The target was alpha-galactosidase from Mesangiospermae, possibly a single domain: MTKETVEILTNKEVIAVNQDPLGVQAKKVRMEGDLEIWAGPLSGYRTAVVLLNRAKMGEPTTIIANWDDLAIPPNMLMEARDLWKHETLKEPIQDKLNVNVGPHSCRMFILTPILPVA

The starting nanobody, numbered sequentially like the target: QVQLVESGGGVVQPGRSLRLSCAASGSISGILEMGWYRQAPGKQRELVASIMIFGGSTNYADSVKGRFTISRDNSKNTMYLQMNSLKPEDTAVYYCYAFSLGGPDEHGFSLDDYWGQGTQVTVSS

This is the structural model for those sequences.
Amino acid sequence: MTKETVEILTNKEVIAVNQDPLGVQAKKVRMEGDLEIWAGPLSGYRTAVVLLNRAKMGEPTTIIANWDDLAIPPNMLMEARDLWKHETLKEPIQDKLNVNVGPHSCRMFILTPILPVA
Amino acid sequence: QVQLVESGGGVVQPGRSLRLSCAASGSISGILEMGWYRQAPGKQRELVASIMIFGGSTNYADSVKGRFTISRDNSKNTMYLQMNSLKPEDTAVYYCYAFSLGGPDEHGFSLDDYWGQGTQVTVSS
Repeated sequence: MTKETVEILTNKEVIAVNQDPLGVQAKKVRMEGDLEIWAGPLSGYRTAVVLLNRAKMGEPTTIIANWDDLAIPPNMLMEARDLWKHETLKEPIQDKLNVNVGPHSCRMFILTPILPVA
Repeated sequence: QVQLVESGGGVVQPGRSLRLSCAASGSISGILEMGWYRQAPGKQRELVASIMIFGGSTNYADSVKGRFTISRDNSKNTMYLQMNSLKPEDTAVYYCYAFSLGGPDEHGFSLDDYWGQGTQVTVSS
């Protein structure tokens, strides 16, 4: 499988995150050994999350980003868009984002609040 | 593929200023972070300053806080390091660094590191 086609698609979504005017507040919210979580607000009360594993080799490692780490109010229900898979997770998530991340790799998500019907 | 080209190094007296530039070209849309590292003779390469591409958050080594400023020109894909109040201990080869998304694999986006060729900064009386 060539990386070229997927790189083109992910570049567009990455560019959109990079160009969001609220994204200027993104920062490294947790660093623990080779594991990092980057997060910041996007327009529409969304949150961009990057989960990085800087290790050069080894097994995939679980990275857990709690809502507290991401500055998301507790109990907030979020829709998660997986930028690697170009998919929205079928089930909403709450309290934490729990992701396996391979060595020398990252995963990127956009979290969108799910608002009550009003 | 990303290419990084540094410029702006030189020889200056203590207390003076220099501005380093790093121009990025190629497949630059995947870059997540850029920064400057330095390496003095006989020492390990160390981080000087970095800037996240989305958000613009900056990080500095303690030894340069308040004296050095990292910035980025959004329109030119160029990163700068303004180095004020230079001291002899700032003497080193300064390297531009970019941290980028690679292609996808079965575990996520692979990560790629890119380095410039380095530019010498010498601070001596």

All structures and changes in binding were computed, not measured.

## Round 1

The binder received Phe54Tyr/Leu101Val/Asp105Thr/Gly108Met. On the target, Phe54 had touched Val17, Asn18, Ala26 and Val50, Leu101 Met108, and Asp105 Trp84, which Gly108 grazed. Computed binding fell sharply. No reliable pose emerged to show why.

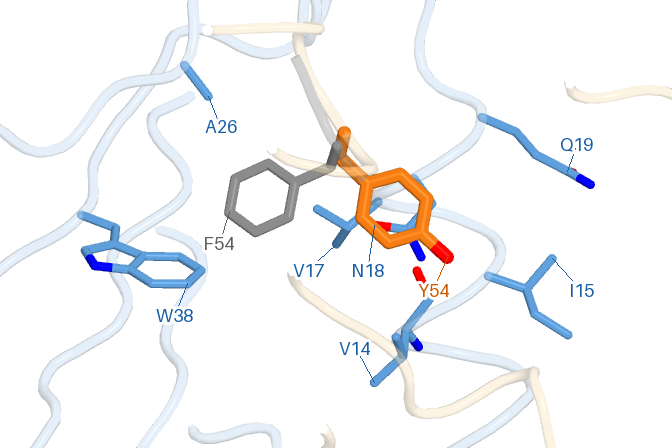
Phe54Tyr near target Val17 and Asn18, overlaid on the earlier pose (old side chain gray, new orange, target blue). Throughout, dashed lines are the polar contacts of just the one model drawn; a bond that most other predictions lack is treated as absent in the text.

## Round 2

Next came Ser29Gly/Leu32Gly/Phe54Pro/Leu111Arg. Besides Phe54's contacts, Ser29 had hydrogen-bonded to target Asn11, Leu32 had touched Trp38, and Leu111 had lain along target residues 104–106. Predicted binding was much weaker. The pose was uncertain, but losing three hydrophobic side chains was a plausible cause.

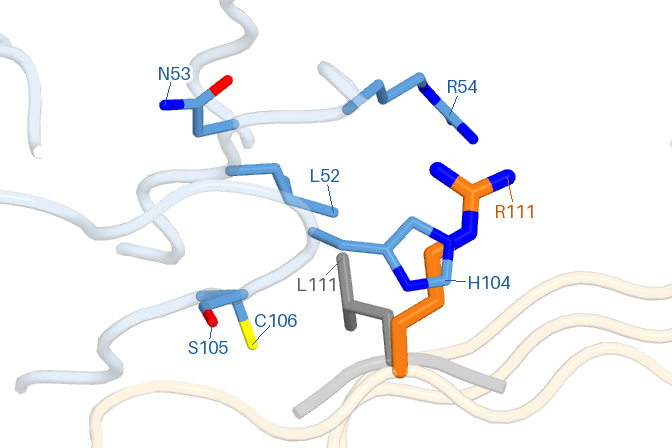
Leu111Arg near target His104 and Cys106, overlaid on the earlier pose.

## Round 3

In Gly56Asn/Phe99Leu/His107Tyr, Gly56 had lacked steady contacts, Phe99 had touched target Trp38, Leu52 and Arg54, and His107 had met target Pro60 and Gly102. The modelled interaction became much stronger, making this the running best. Tyr107 kept Pro60 and formed a backbone hydrogen bond with Gly102, perhaps anchoring CDR3. Asn56 and Leu99 made only faint contact, though no mutation was tested alone.

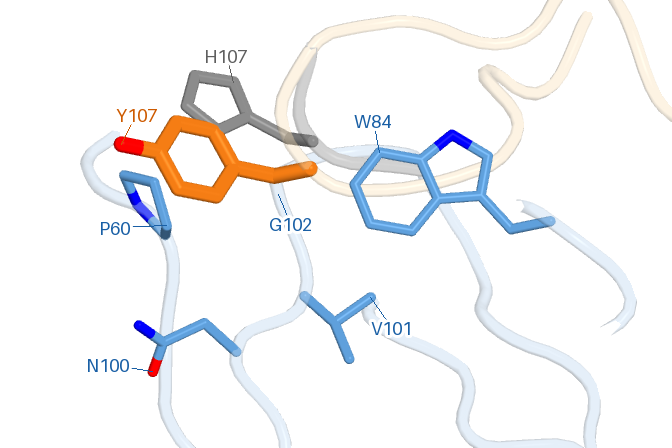
His107Tyr beside target Pro60 and Gly102.

## Round 4

Glu33Lys/Gly55Ile/Ser57Ala/Asp105Gly followed. On the target, Glu33 had paired with Arg54, Gly55 and Asp105 had hydrogen-bonded to Gly23 and Trp84 respectively, and Ser57 had touched Trp38. Computed binding went up, and all four were kept. In a shifted pose, Lys33 formed a salt bridge with target Glu36, despite the like charge of nearby Arg54. Lys33, Ile55 and Ala57 all pressed against target Trp38, and covering that ring more fully may have helped.

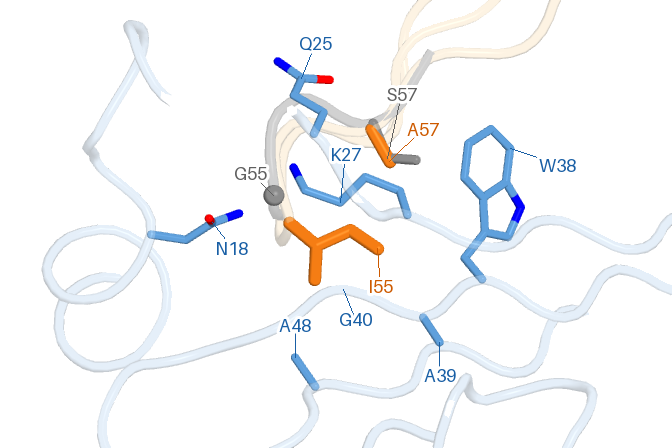
Gly55Ile/Ser57Ala near target Trp38, with the old binder overlaid on the new pose.

## Round 5

Gly103Arg/Phe109Tyr/Ser110Asn altered CDR3. Phe109 had rested on target Leu83, Trp84, Cys106 and Met108, Ser110 had grazed target Ser105, and Gly103 had no steady partner. Predicted binding was essentially unchanged, so the running best stayed. Tyr109 held Trp84, Met108 and the backbone bond to Cys106, suggesting another aromatic ring could serve. Asn110 hydrogen-bonded to Ser105 without evident net benefit.

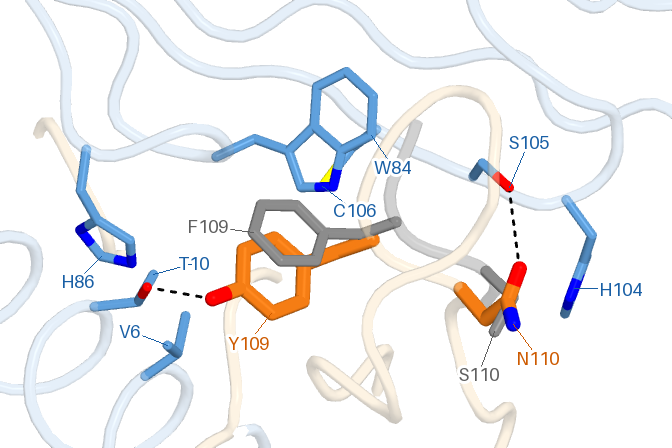
Phe109Tyr/Ser110Asn near target Trp84 and Ser105.

## Round 6

Before Ile55Val/Gly108Glu, Ile55 had touched target Trp38 and Ala39, and Gly108 had brushed target Trp84. The modelled interaction weakened greatly. Val55 traded Trp38 for target Ala48. Glu108 hydrogen-bonded to target Gly102 and Ser105, but binder Tyr107 lost target Pro60, Asn100 and Val101, suggesting that the new side chain had displaced its neighbour.

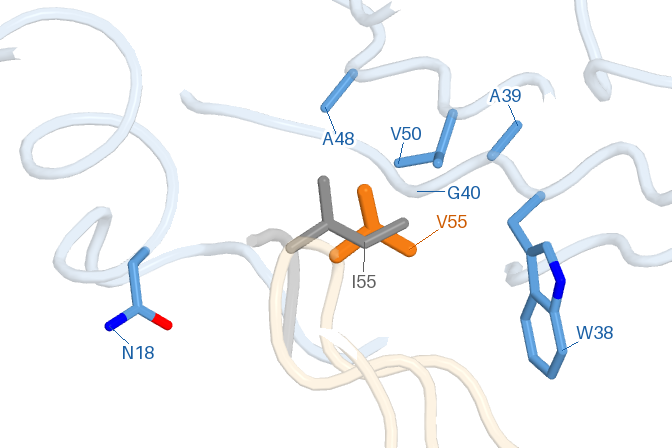
Ile55Val near target Trp38, Ala39 and Ala48.

## Round 7

Leu101Ile/Glu106Tyr replaced a leucine lying against target Met108 and a glutamate skimming target Trp84. Predicted binding was stronger, and this became the running best. Ile101 reached target Leu9, Tyr106 met target Pro60, and binder Leu32 settled onto target Cys106 and Met108. Broader nonpolar contact probably helped, though the credit could not be divided.

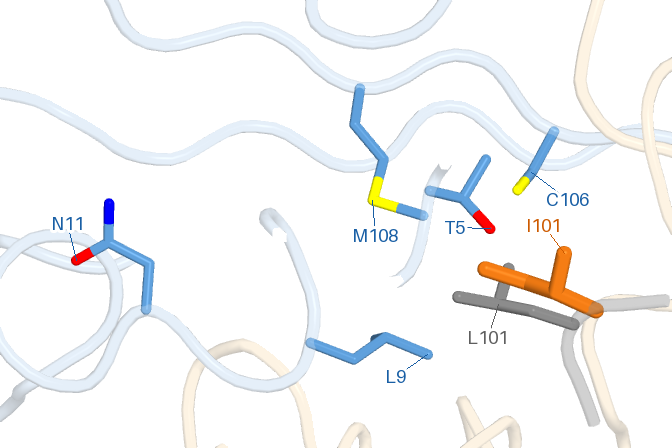
Leu101Ile near target Leu9 and Met108.

## Round 8

The mutations were Ser29Leu/Ile55Val/Pro104Gly/Gly108Ser. On the target, Ser29 had grazed Leu9, Ile55 had touched Lys27, Trp38 and Ala39, Pro104 had met Thr2, and Gly108's backbone had bonded to Trp84. Computed binding dropped steeply. Val55 kept Trp38, while Ser108 bonded to target Ser105 and binder Tyr107 lost target Asn100, Val101 and Gly102. Even a small side chain at 108 seemed to disturb the loop.

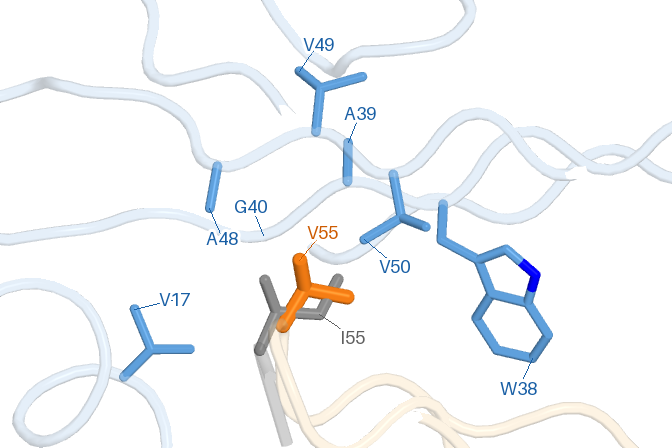
Ile55Val beside target Trp38 and Ala48.

## Round 9

Gly108Pro/Leu111Arg changed two residues whose backbones had hydrogen-bonded to target Trp84 and His104, respectively. Predicted binding was far weaker. No dependable pose was found. Proline might have distorted the loop, or arginine might have been repelled near target Arg54.

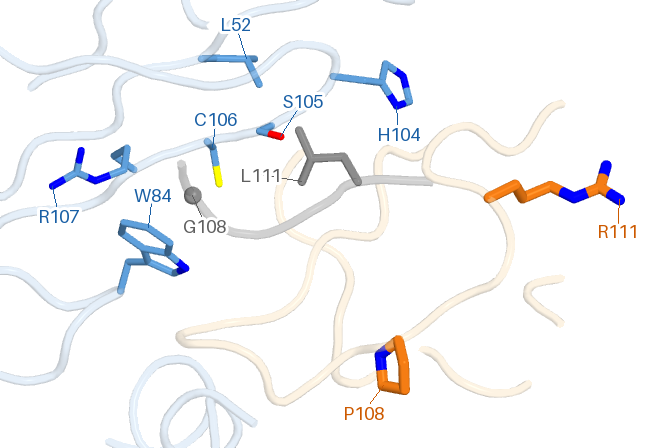
Gly108Pro/Leu111Arg near target Trp84 and His104, overlaid on the earlier pose.

## Round 10

In Gly30Tyr/Leu111Asn, Gly30 had skimmed target Leu9, and Leu111 had covered target His104, Ser105 and Cys106. Computed binding went down. Tyr30 made little contact. Asn111 preserved the bonds to His104 but lost Cys106, suggesting that a nonpolar side chain mattered too.

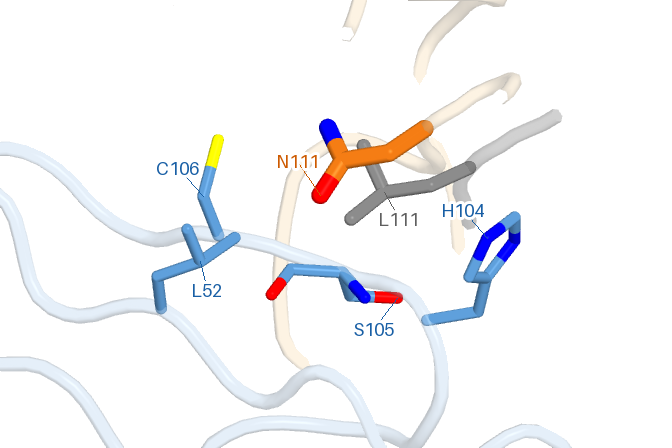
Leu111Asn beside target His104 and Cys106.

## Round 11

Gly108Glu/Phe109Trp replaced the glycine bonded to target Trp84 and the ring among target Ile8, Leu83, Trp84, Cys106 and Met108. The modelled interaction was much weaker. Trp109 retained most of those partners, but binder Tyr107 lost the same contacts as in round 6, casting suspicion on Glu108.

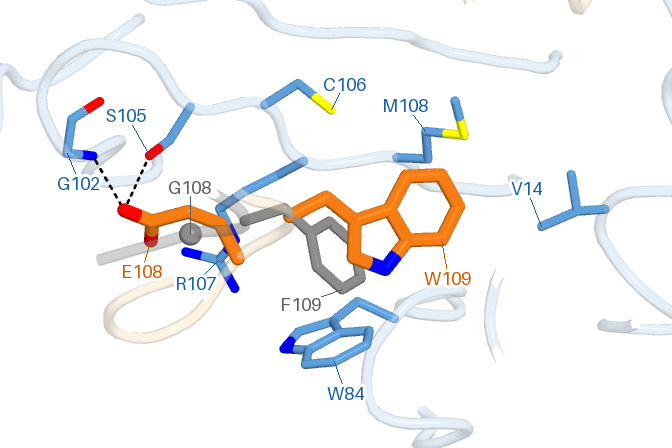
Gly108Glu/Phe109Trp near target Trp84, Ser105 and Met108.

## Round 12

Then came Ser29Gly/Ile55Arg/Tyr106Ser/Asp113Glu. On the target, Ser29 had brushed Leu9, Ile55 had covered Trp38 and Ala39, Tyr106 had touched Pro60, and Asp113 had paired with Lys56. Computed binding fell a long way. Arg55 swapped its packing for a salt bridge to target Asp20, Ser106 left Pro60, and Glu113 added target Arg54. The new charge pairs apparently could not replace the lost nonpolar contacts.

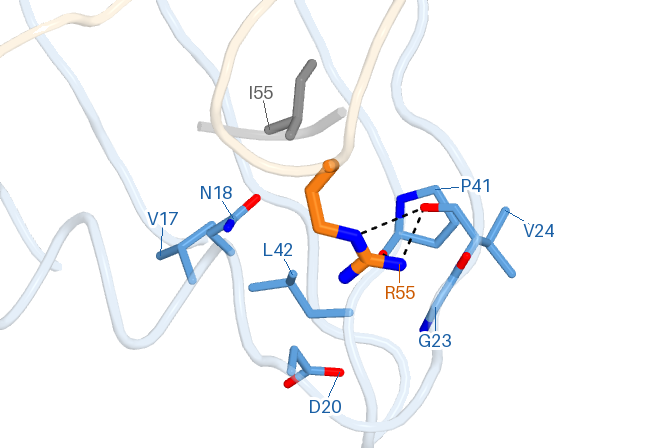
Ile55Arg near target Asp20, with the old binder overlaid on the new pose.

## Round 13

Ser50Asn/Phe109Leu exchanged a serine grazing target Met31 and Trp38, and the ring beside target Trp84. Predicted binding was weaker. Asn50 leaned on Trp38, while Leu109 lost target Leu83 and Met108. Since Tyr109 had given up Leu83 without evident cost, Met108 seemed the more telling loss.

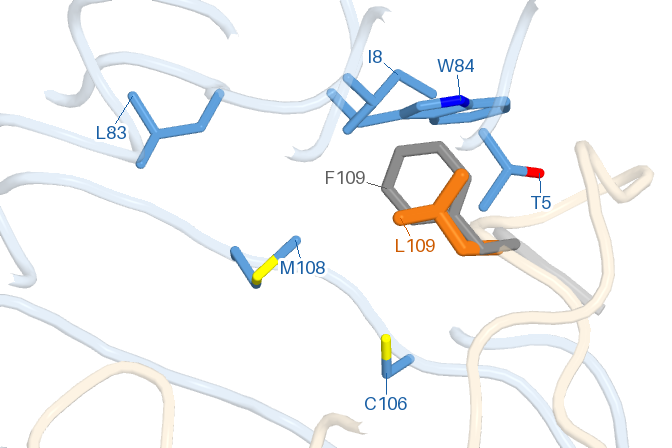
Phe109Leu near target Leu83, Trp84 and Met108.

## Round 14

Gly105Leu/Gly108Phe replaced two glycines beside target Trp84, the first grazing it and the second hydrogen-bonded. The modelled interaction weakened sharply. Phe108 took over target Asn100 and Val101 from binder Tyr107, which also left Pro60. Again, a side chain at 108 appeared to crowd out the tyrosine.

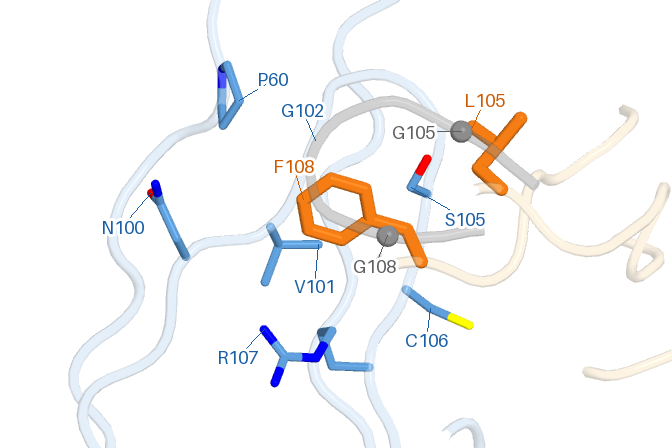
Gly105Leu/Gly108Phe near target Asn100, Val101 and Ser105.

## Round 15

Before Leu111Ile/Asp113Glu, Leu111 had lined target residues 104–106, and Asp113 had engaged target Lys56 and His104. Computed binding held about level, leaving the running best in place. Both replacements kept those contacts, Ile111 adding target Leu52 and Glu113 target Arg54. Binder Leu32 lost target Cys106 and Met108, perhaps cancelling any gain.

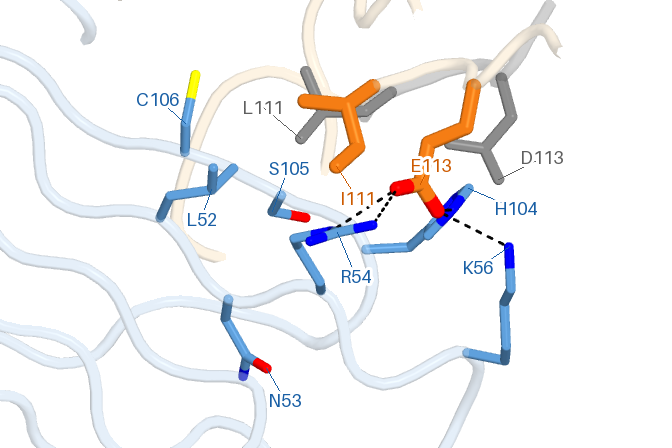
Leu111Ile/Asp113Glu near target Leu52, Arg54 and Lys56.

## What the predictions favored

The best design came from round 7, carried the mutations of rounds 3, 4 and 7, and had far stronger predicted binding than the start: QVQLVESGGGVVQPGRSLRLSCAASGSISGILKMGWYRQAPGKQRELVASIMIFINATNYADSVKGRFTISRDNSKNTMYLQMNSLKPEDTAVYYCYALSIGGPGYYGFSLDDYWGQGTQVTVSS

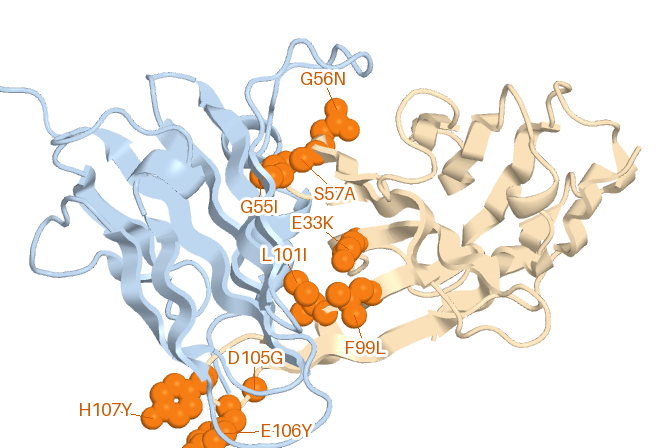
The final complex, target pale blue and binder pale orange, with changed side chains as orange spheres.

The predictions favored a CDR3 held by backbone hydrogen bonds from binder positions 107, 109 and 111 to target Gly102, Cys106 and His104. Its preferred side chains were tyrosines at 106 and 107 against target Pro60, phenylalanine or tyrosine at 109 by target Trp84 and Met108, and leucine or isoleucine at 111. An acidic residue at 113 paired with target Lys56.

Elsewhere, binder Leu32, Phe54 and Ile101 covered the nonpolar patch around target Ile8, Leu9 and Met108. Binder Met52, Ile55 and Ala57 surrounded target Trp38, with Lys33 reaching target Glu36.

The clearest thing to avoid was replacing binder Gly108: every such variant had far weaker predicted binding, although all carried other mutations. Polar or charged residues at 111, valine or arginine at 55, and leucine at 109 were also disfavored, with the same caveat. Extra hydrogen bonds or salt bridges did not appear to repay lost hydrophobic packing.